Designing a minibinder against the HigA antidote protein

An arginine stands on a helix of the target, its positive charge flanked by greasy side chains and a nearby aspartate. The target is a bacterial addiction module antidote protein of the HigA family, and the binder is a helical miniprotein of 63 residues. All structures and binding outcomes here come from computation, with nothing measured in the lab.

Target sequence: MRPIAIHPGEILKEEFMVPLSITAYALAKHTGMQQTAIGEIIKGKRGITADTAIRLGLFFDMSAEFWMNVQARYNLDELADAYAKNKKPVVTPYARIAPAAA

Starting binder sequence: MTKEEMIKELDRIEEEYKPKSIMTQIAFRVYKKLIEASPMSDEELTLFFKPAVPNLMDMLARE

Here is the predicted structure of the unmutated complex.
């Protein structure tokens, strides 16, 4: 399978909402989120903030950390592909400029 | 760890603890999918794997 960055909104829609028959309307109603915000998230236009992660965690009875981990993986994967095609940032590791590490 | 080793470890944990919650079962599936799809090197992805395991263990403990 080809490596790709998987947006958290795809996870929310395809792994939770669709299989559990949860509409964006129902999710908005029970989490207190705007339905438009949920729409943007599932379309990949908007990421998951900590506030959203907490709300989704409470609704689904799972940790907010799950959602933050999914978002973090997406952020890194998205940039990794772009950096492979373009210039990678030039960064000097701390270890190169520090005394011996403990 | 290689991606294959990360997947095997998640499968091993899932088999050992046998999550009862559908949400925890989904979380295992999602973490495996993210590991499989990621364009990151195995070394870089291991840094993601490290927090995934404690997160899953916390979910299992809440069952």
């Amino acid at each position: 399978m080809r490596p790709i960055a998987i947006h958290p909104g795809e996870i929310l829609k395809e792994e939770f909402m669709v299989p559990l028959s949860i509409t964006a309307y129902a999710l908005a109603k029970h989490t207190g989120m705007q339905q438009t915000a949920i729409g943007e998230i599932i379309k990949g236009k908007r990421g998951i903030t900590a506030d959203t992660a907490i709300r989704l965690g409470l609704f689904f009875d799972m940790s907010a950390e799950f959602w933050m981990n999914v978002q973090a993986r997406y952020n890194l994967d998205e940039l990794a592909d772009a950096y492979a095609k373009n210039k990678k940032p030039v960064v000097t590791p701390y270890a190169r400029i520090a005394p011996a590490a403990a | 760890m290689t991606k294959e080793e990360m997947i095997k470890e998640l499968d091993r944990i899932e088999e050992e603890y046998k999550p009862k919650s559908i949400m925890t079962q989904i979380a295992f599936r999602v973490y495996k999918k993210l590991i499989e799809a990621s364009p990151m090197s195995d070394e870089e992805l291991t840094l993601f794997f490290k927090p995934a395991v404690p997160n899953l263990m916390d979910m299992l403990a809440r069952e």

In the starting model, the binder's second helix lies across the target's Ile6, Glu15, Phe16 and Phe66. The following loop reaches Asp77 and Ala80, and the third helix meets that arginine, Arg73, and the stretch from Asp61 to Asn69. Each step changes the binder and is compared with the parent sequence, the best design up to that point.

Step 1. What is the expected binding outcome of leucine 45 to alanine? Probably unchanged binding. Leu45, in the third helix, rests against the target's Arg73, whereas alanine makes no lasting contact. The binder's Met40 also slips off the target's Leu76 and Ala80. These contacts appear dispensable here, but with no gain the parent sequence stays.

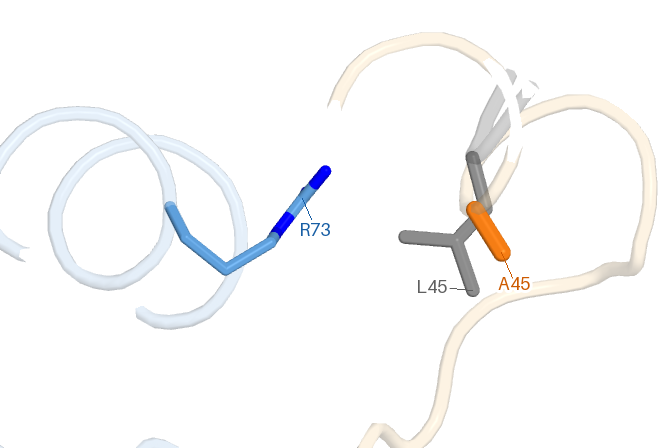
Leucine 45 to alanine beside Arg73, with the old side chain in gray, the new one in orange and target residues in blue. The close-ups each come from a single predicted structure, whose polar contacts are dashed; the text follows the consensus of the predictions, so the two can differ.

Step 2. Does alanine 27 to arginine compromise predicted recognition of the target? Yes, severely. Ala27, in the second helix, sits against the target's Phe66. With arginine, the model cannot place the binder reliably, so no new contacts can be read. A long, charged side chain probably does not fit where a methyl group meets an aromatic ring. Alanine stays.

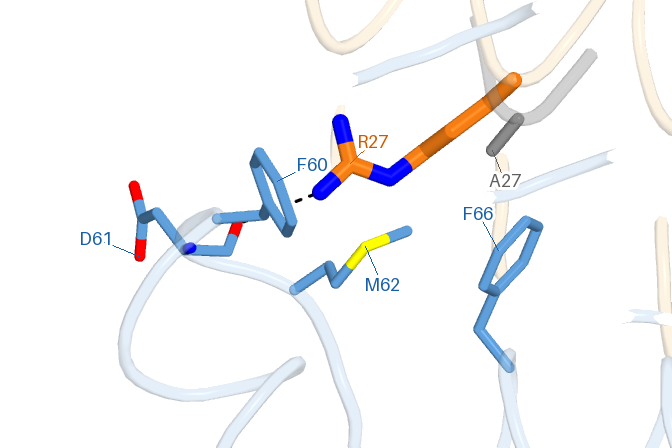
Alanine 27 to arginine, with the target's Phe60, Asp61, Met62 and Phe66.

Step 3. Evaluate serine 38 to aspartate: better binder, worse binder, or equivalent? Worse, by prediction. Ser38, in the loop, hydrogen bonds to the target's Asp77. Aspartate gains a salt bridge to Arg73, but replaces that hydrogen bond with a negative charge close to Asp77. The binder's Met40 also leaves Ala80, and its Leu45 leaves Arg73. Repulsion and the lost bond plausibly outweigh the new bridge, and serine stays.

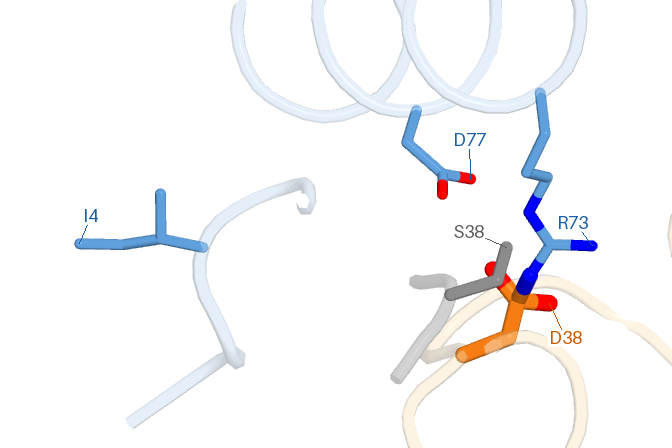
Serine 38 to aspartate, with the target's Ile4, Arg73 and Asp77.

Step 4. What is the expected binding outcome of phenylalanine 48 to glutamate? Probably little difference. Phe48, in the third helix, lies against the target's Asn69 and Arg73. Glutamate contacts Arg73 and Leu76, and its backbone hydrogen bonds to Arg73. Farther away, the binder's Met23, Ile26 and Pro39 lose touch with Leu20, Glu15 and Pro3, respectively. Gains and losses seem to cancel, and the parent sequence stands.

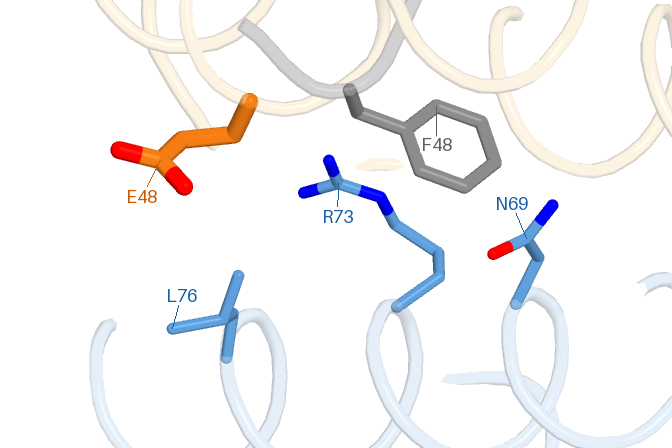
Phenylalanine 48 to glutamate, with the target's Asn69, Arg73 and Leu76.

Step 5. Do tyrosine 31 to histidine and arginine 62 to isoleucine together compromise predicted recognition? Yes, they do. Tyr31, in the second helix, lies against the target's Phe66 and Asn69 and hydrogen bonds to the latter; the shorter histidine keeps only Phe66. In the third helix, isoleucine gives up Arg62's salt bridge to the target's Asp61. The binder's Met23, Met40 and Leu45 also shed contacts. Either lost polar interaction could matter, and neither change is kept.

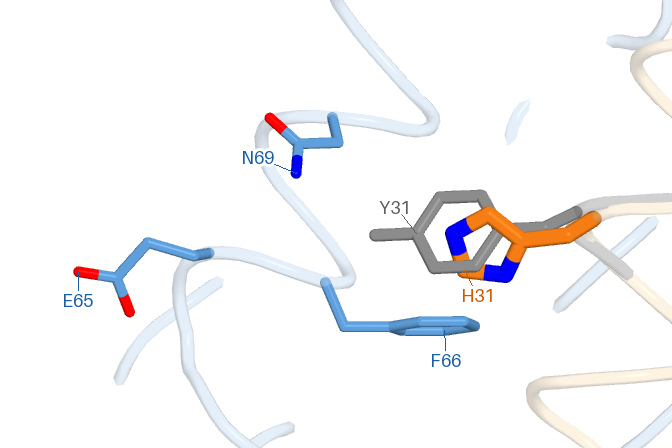
Tyrosine 31 to histidine, with the target's Glu65, Phe66 and Asn69.

Step 6. Evaluate proline 39 to lysine with methionine 40 to tyrosine: better, worse, or equivalent? The prediction is a worse binder. Lysine trades Pro39's contacts with the target's Pro3 and Asp77 for one with Ile4. Tyrosine keeps Met40's contacts with Leu76 and Ala80 and adds Arg73, which the binder's Leu45 leaves. Removing proline may loosen the loop, or the ring may fit poorly; the pair cannot tell us which. Both are discarded.

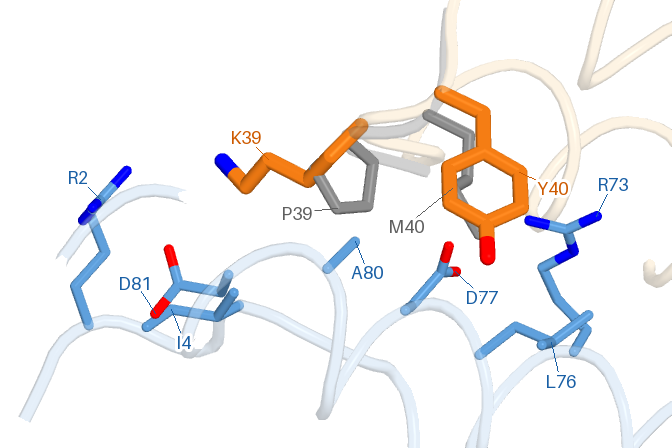
Proline 39 to lysine and methionine 40 to tyrosine, with target residues including Ile4, Arg73, Leu76, Asp77 and Ala80.

Step 7. What is the expected binding outcome of phenylalanine 48 to isoleucine? Probably diminished binding. Isoleucine still touches the target's Arg73 but no longer reaches Asn69, and the binder's Leu45 loses Arg73. Unlike glutamate, it gains neither the backbone hydrogen bond nor the Leu76 contact, which may leave the loss uncompensated. Phenylalanine stays.

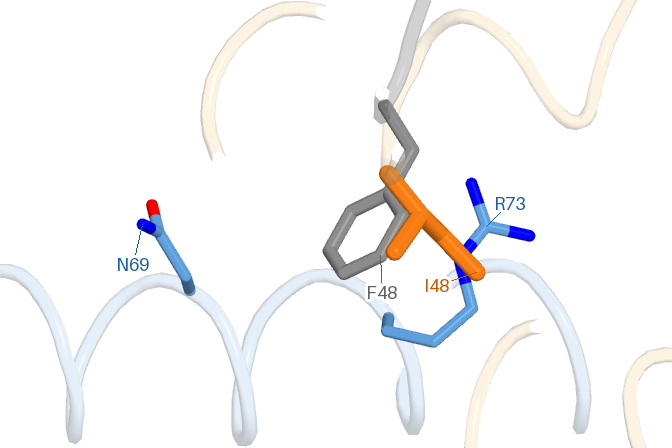
Phenylalanine 48 to isoleucine, with the target's Asn69 and Arg73.

Step 8. Does leucine 34 to glutamate compromise recognition? Yes, it is predicted to suffer. Leu34, in the second helix, nestles among the target's Ile6, Val70 and Arg73. Glutamate loses Ile6 and forms no salt bridge with Arg73, while the binder's Tyr31, Pro39 and Met40 also give up contacts. An unpaired charge in this greasy patch is probably costly, and leucine stays.

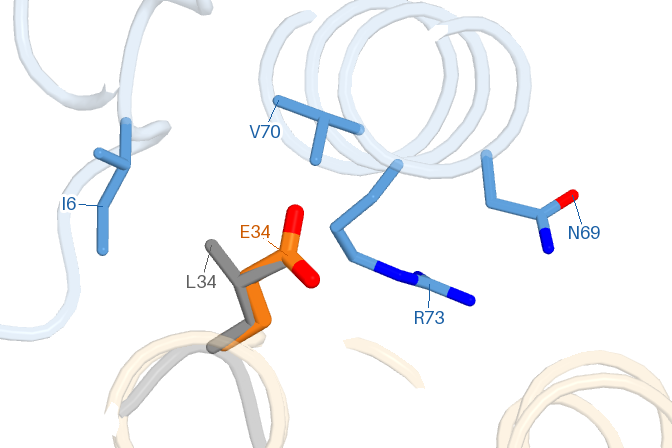
Leucine 34 to glutamate, with the target's Ile6, Asn69, Val70 and Arg73.

Step 9. Evaluate phenylalanine 48 to asparagine: better, worse, or equivalent? Roughly equivalent in the model. Asparagine gives up the ring's packing on the target's Asn69 and Arg73, and the binder's Leu45 again leaves Arg73. Like glutamate, however, it touches Leu76 and hydrogen bonds to Arg73 through its backbone. That shared arrangement may explain why both polar residues are tolerated while isoleucine is not. The parent sequence is retained.

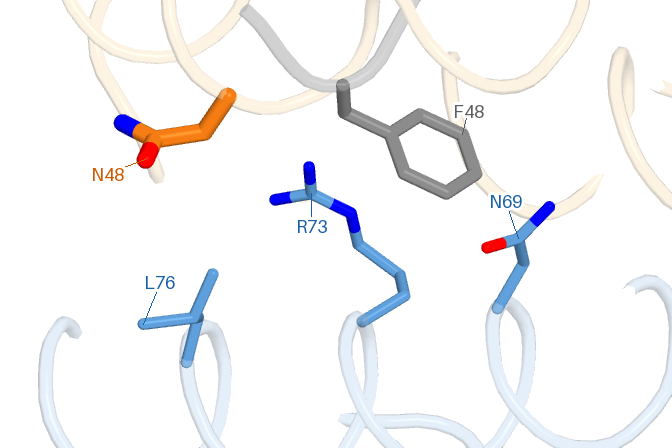
Phenylalanine 48 to asparagine, with the target's Asn69, Arg73 and Leu76.

Step 10. What is the expected binding outcome of isoleucine 26 to lysine with leucine 34 to phenylalanine? Probably weaker binding. In the second helix, lysine keeps Ile26's contacts with the target's Glu15 and Phe16, adding Leu20 and a hydrogen bond to the Glu15 backbone. Phenylalanine keeps Leu34's partners and adds the target's Ile11. The binder's Leu45 loses Arg73, but that was tolerated before, so the contacts do not explain the decline. Neither change can be singled out, and both are dropped.

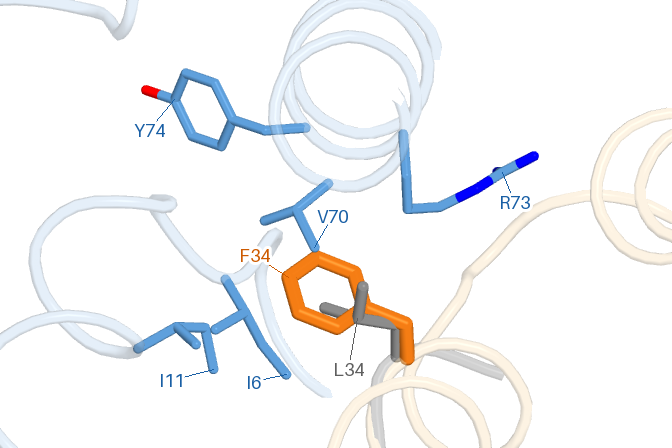
Leucine 34 to phenylalanine, with the target's Ile6, Ile11, Val70, Arg73 and Tyr74.

Step 11. Do methionine 23 to proline and asparagine 55 to aspartate together compromise recognition? No, predicted recognition improves. Met23, early in the second helix, lies on the target's Phe16, Leu20 and Phe60; proline touches Met62 instead. In the third helix, aspartate keeps Asn55's hydrogen bond to the target's Ser63 and swaps packing on Phe66 for a hydrogen bond to its backbone, despite sitting against the like-charged Glu65. Proline often suits the start of a helix, and aspartate accepts backbone hydrogen bonds well, so either could help. Both enter the parent sequence.

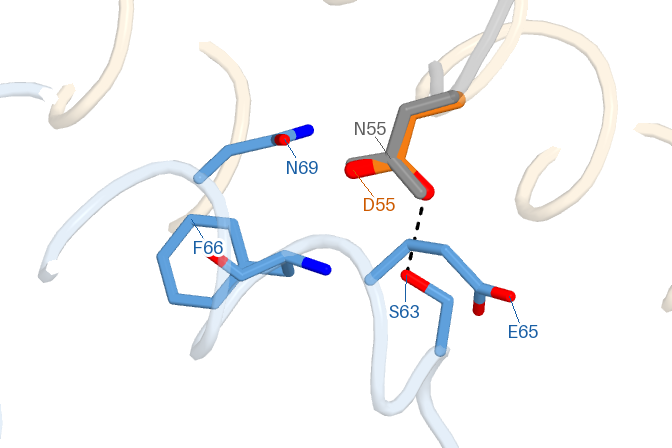
Asparagine 55 to aspartate, with the target's Ser63, Glu65, Phe66 and Asn69.

Step 12. Evaluate methionine 40 to glutamate: better, worse, or equivalent? A better binder, the model predicts. Met40, in the loop, lies on the target's Leu76 and Ala80. Glutamate keeps Ala80 and forms a salt bridge with Arg73. It also comes near Asp77, as aspartate did at position 38, but here the binder's Ser38 keeps its hydrogen bond. The bridge seems to outweigh the repulsion, and Glu40 is carried forward.

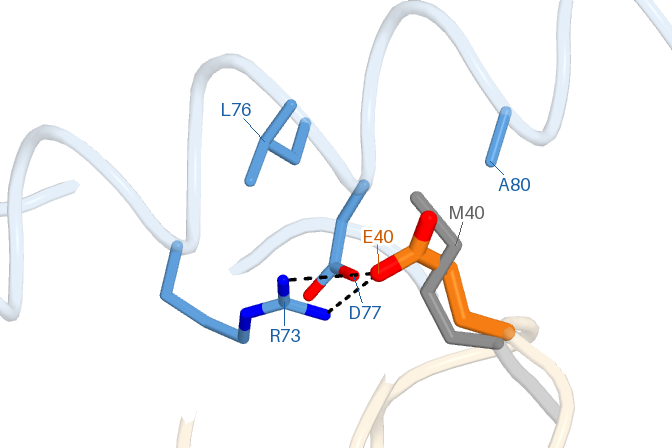
Methionine 40 to glutamate, with the target's Arg73, Leu76, Asp77 and Ala80.

Step 13. What is the expected binding outcome of tyrosine 17 to histidine? Probably about the same. This position is in the first helix, and neither side chain makes lasting contact with the target, so the interface has little to gain or lose. Tyrosine stays.

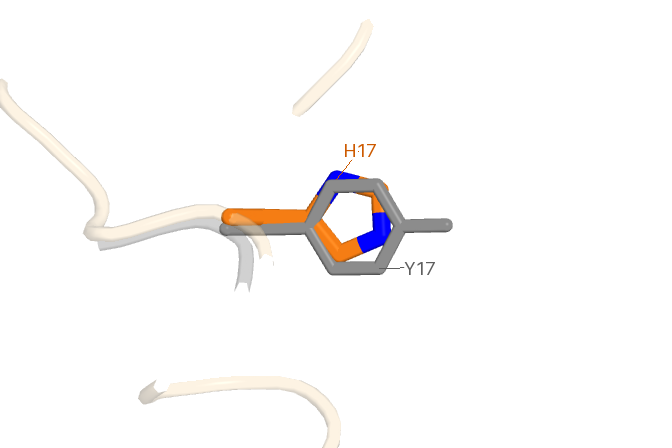
Tyrosine 17 to histidine, with no target residue near enough to draw.

Step 14. Does glutamate 40 to tyrosine compromise recognition? Yes, according to the prediction. Tyrosine spreads over the target's Leu76, Asp77 and Ala80 and hydrogen bonds to the Leu76 backbone, but the salt bridge to Arg73 disappears. Broader packing apparently cannot replace the charge pair, even with the repulsion from Asp77 relieved. Glu40 remains.

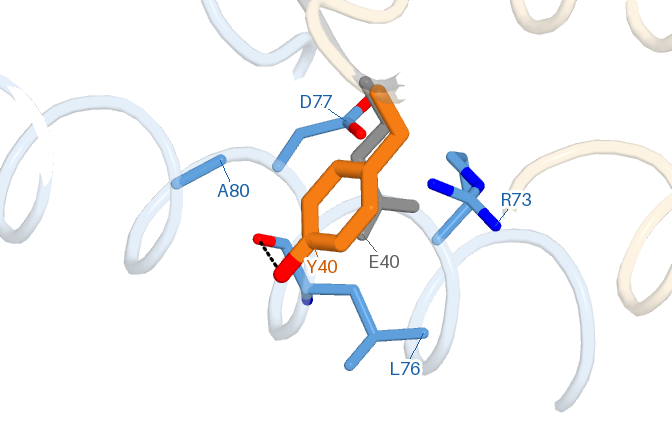
Glutamate 40 to tyrosine, with the target's Arg73, Leu76, Asp77 and Ala80.

Step 15. Evaluate proline 51 to valine: better, worse, or equivalent? A far better binder, by prediction. Both residues only graze the target's Asn69, so contacts do not account for the gain. Proline lacks the backbone hydrogen that helical bonding needs, and replacing it may steady the third helix, though that is only an inference. Val51 joins the parent sequence.

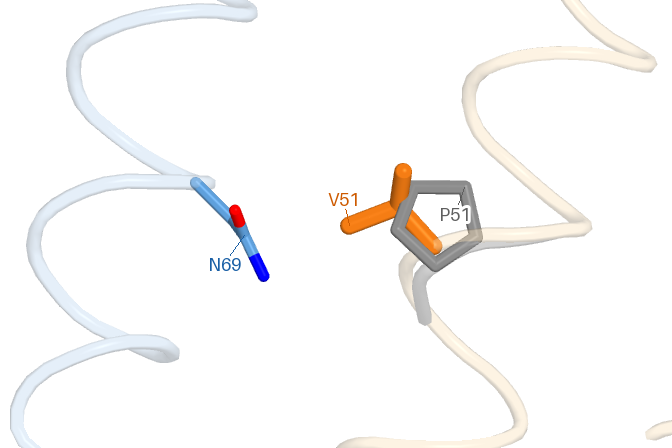
Proline 51 to valine, with the target's Asn69.

Step 16. What is the expected binding outcome of glutamate 40 to leucine? Probably reduced binding. Leucine loses the salt bridge and merely brushes the target's Arg73, Asp77 and Ala80. Methionine, tyrosine and leucine have now each fared worse than glutamate here, which suggests that the charge is what counts. Glu40 is kept.

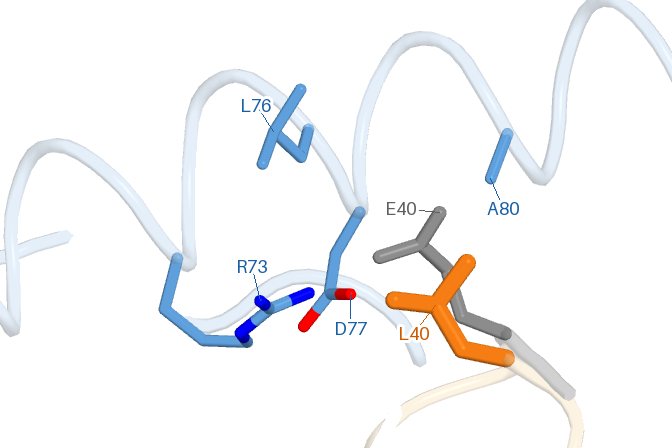
Glutamate 40 to leucine, with the target's Arg73, Leu76, Asp77 and Ala80.

Step 17. Does arginine 62 to lysine compromise recognition? No, predicted recognition is essentially unaffected. In the current parent sequence, Arg62 no longer pairs with the target's Asp61 and only skims Met62 and Ser63. Lysine just grazes Asp61, and the binder's Asp55 is no longer close to Glu65. Exchanging positive residues at this loose edge seems to matter little, and arginine stays.

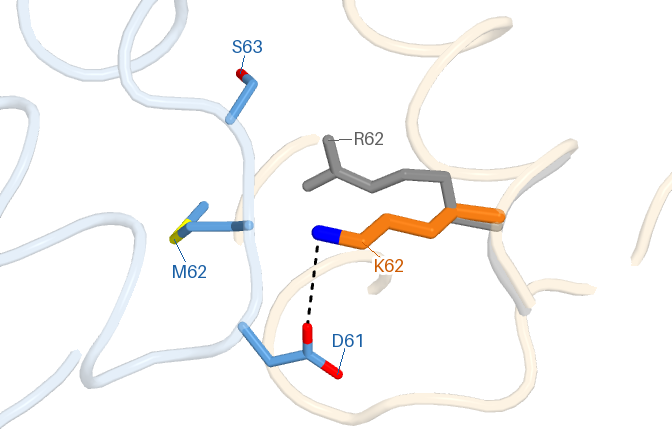
Arginine 62 to lysine, with the target's Asp61, Met62 and Ser63.

Step 18. Evaluate leucine 45 to tyrosine: better, worse, or equivalent? Worse, as modelled. Where leucine rests on the target's Arg73, tyrosine packs against and hydrogen bonds to both Arg73 and Asp77, and the binder's Glu44 gains a salt bridge to Arg73. However, the binder's Leu34 loses Arg73, Ala37 loses Ile6, and Ser38 loses its hydrogen bond to Asp77. Since alanine was tolerated here, the bulky ring probably displaces more useful contacts. Leucine stays.

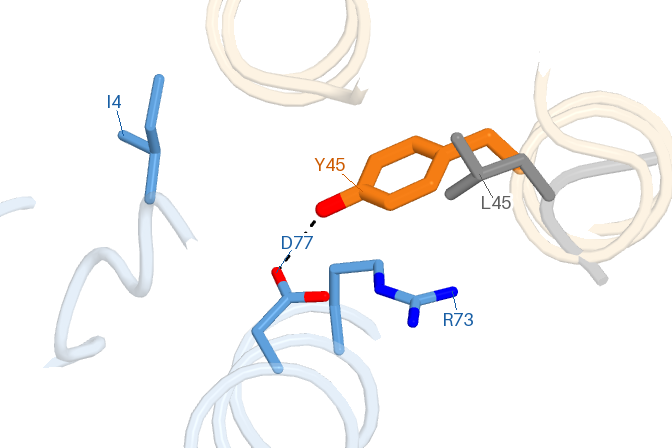
Leucine 45 to tyrosine, with the target's Ile4, Arg73 and Asp77.

The best design is the one from step 15, carrying methionine 23 to proline, methionine 40 to glutamate, proline 51 to valine and asparagine 55 to aspartate. It is predicted to bind far better than the start, with a confidently modelled interface.

Final binder sequence: MTKEEMIKELDRIEEEYKPKSIPTQIAFRVYKKLIEASPESDEELTLFFKVAVPDLMDMLARE

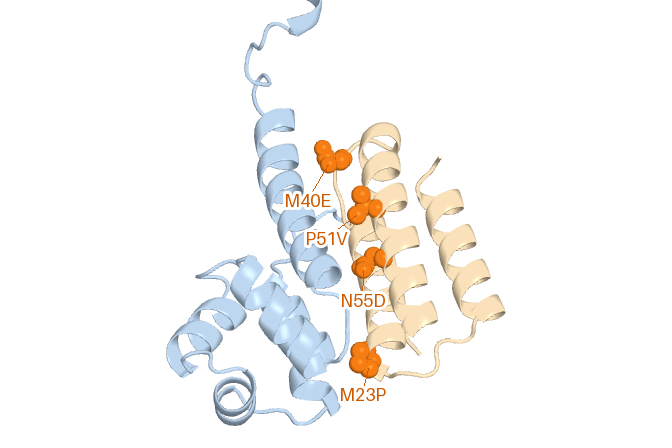
The final complex, with the target in pale blue, the binder in pale orange and side chains that differ from the start as orange spheres.

What does this target want from a binder? The predictions favor a close-fitting, largely nonpolar second helix, with small Ala27 against the target's Phe66 and Leu34 among Ile6, Val70 and Arg73. The binder's Ile26, Val30 and Tyr31 fill out that face, and its Arg29 and Lys33 pair with the target's Glu15, though none of these was tested alone. In the loop, the predictions favor neutral Ser38 bonding to the target's Asp77 and acidic Glu40 reaching Arg73. In the third helix, they favor valine over proline at 51, and Asp55 beside the target's Ser63 and Phe66 backbone, a change supported only together with Pro23.

The models tolerate alanine at binder position 45, glutamate or asparagine at 48, histidine at 17 and lysine at 62. They disfavor arginine at 27, acids at 34 or 38, uncharged replacements for Glu40, tyrosine at 45 and isoleucine at 48. Across these predictions, extra contacts are no guarantee of improvement, especially when they come at the expense of those that neighboring residues already make.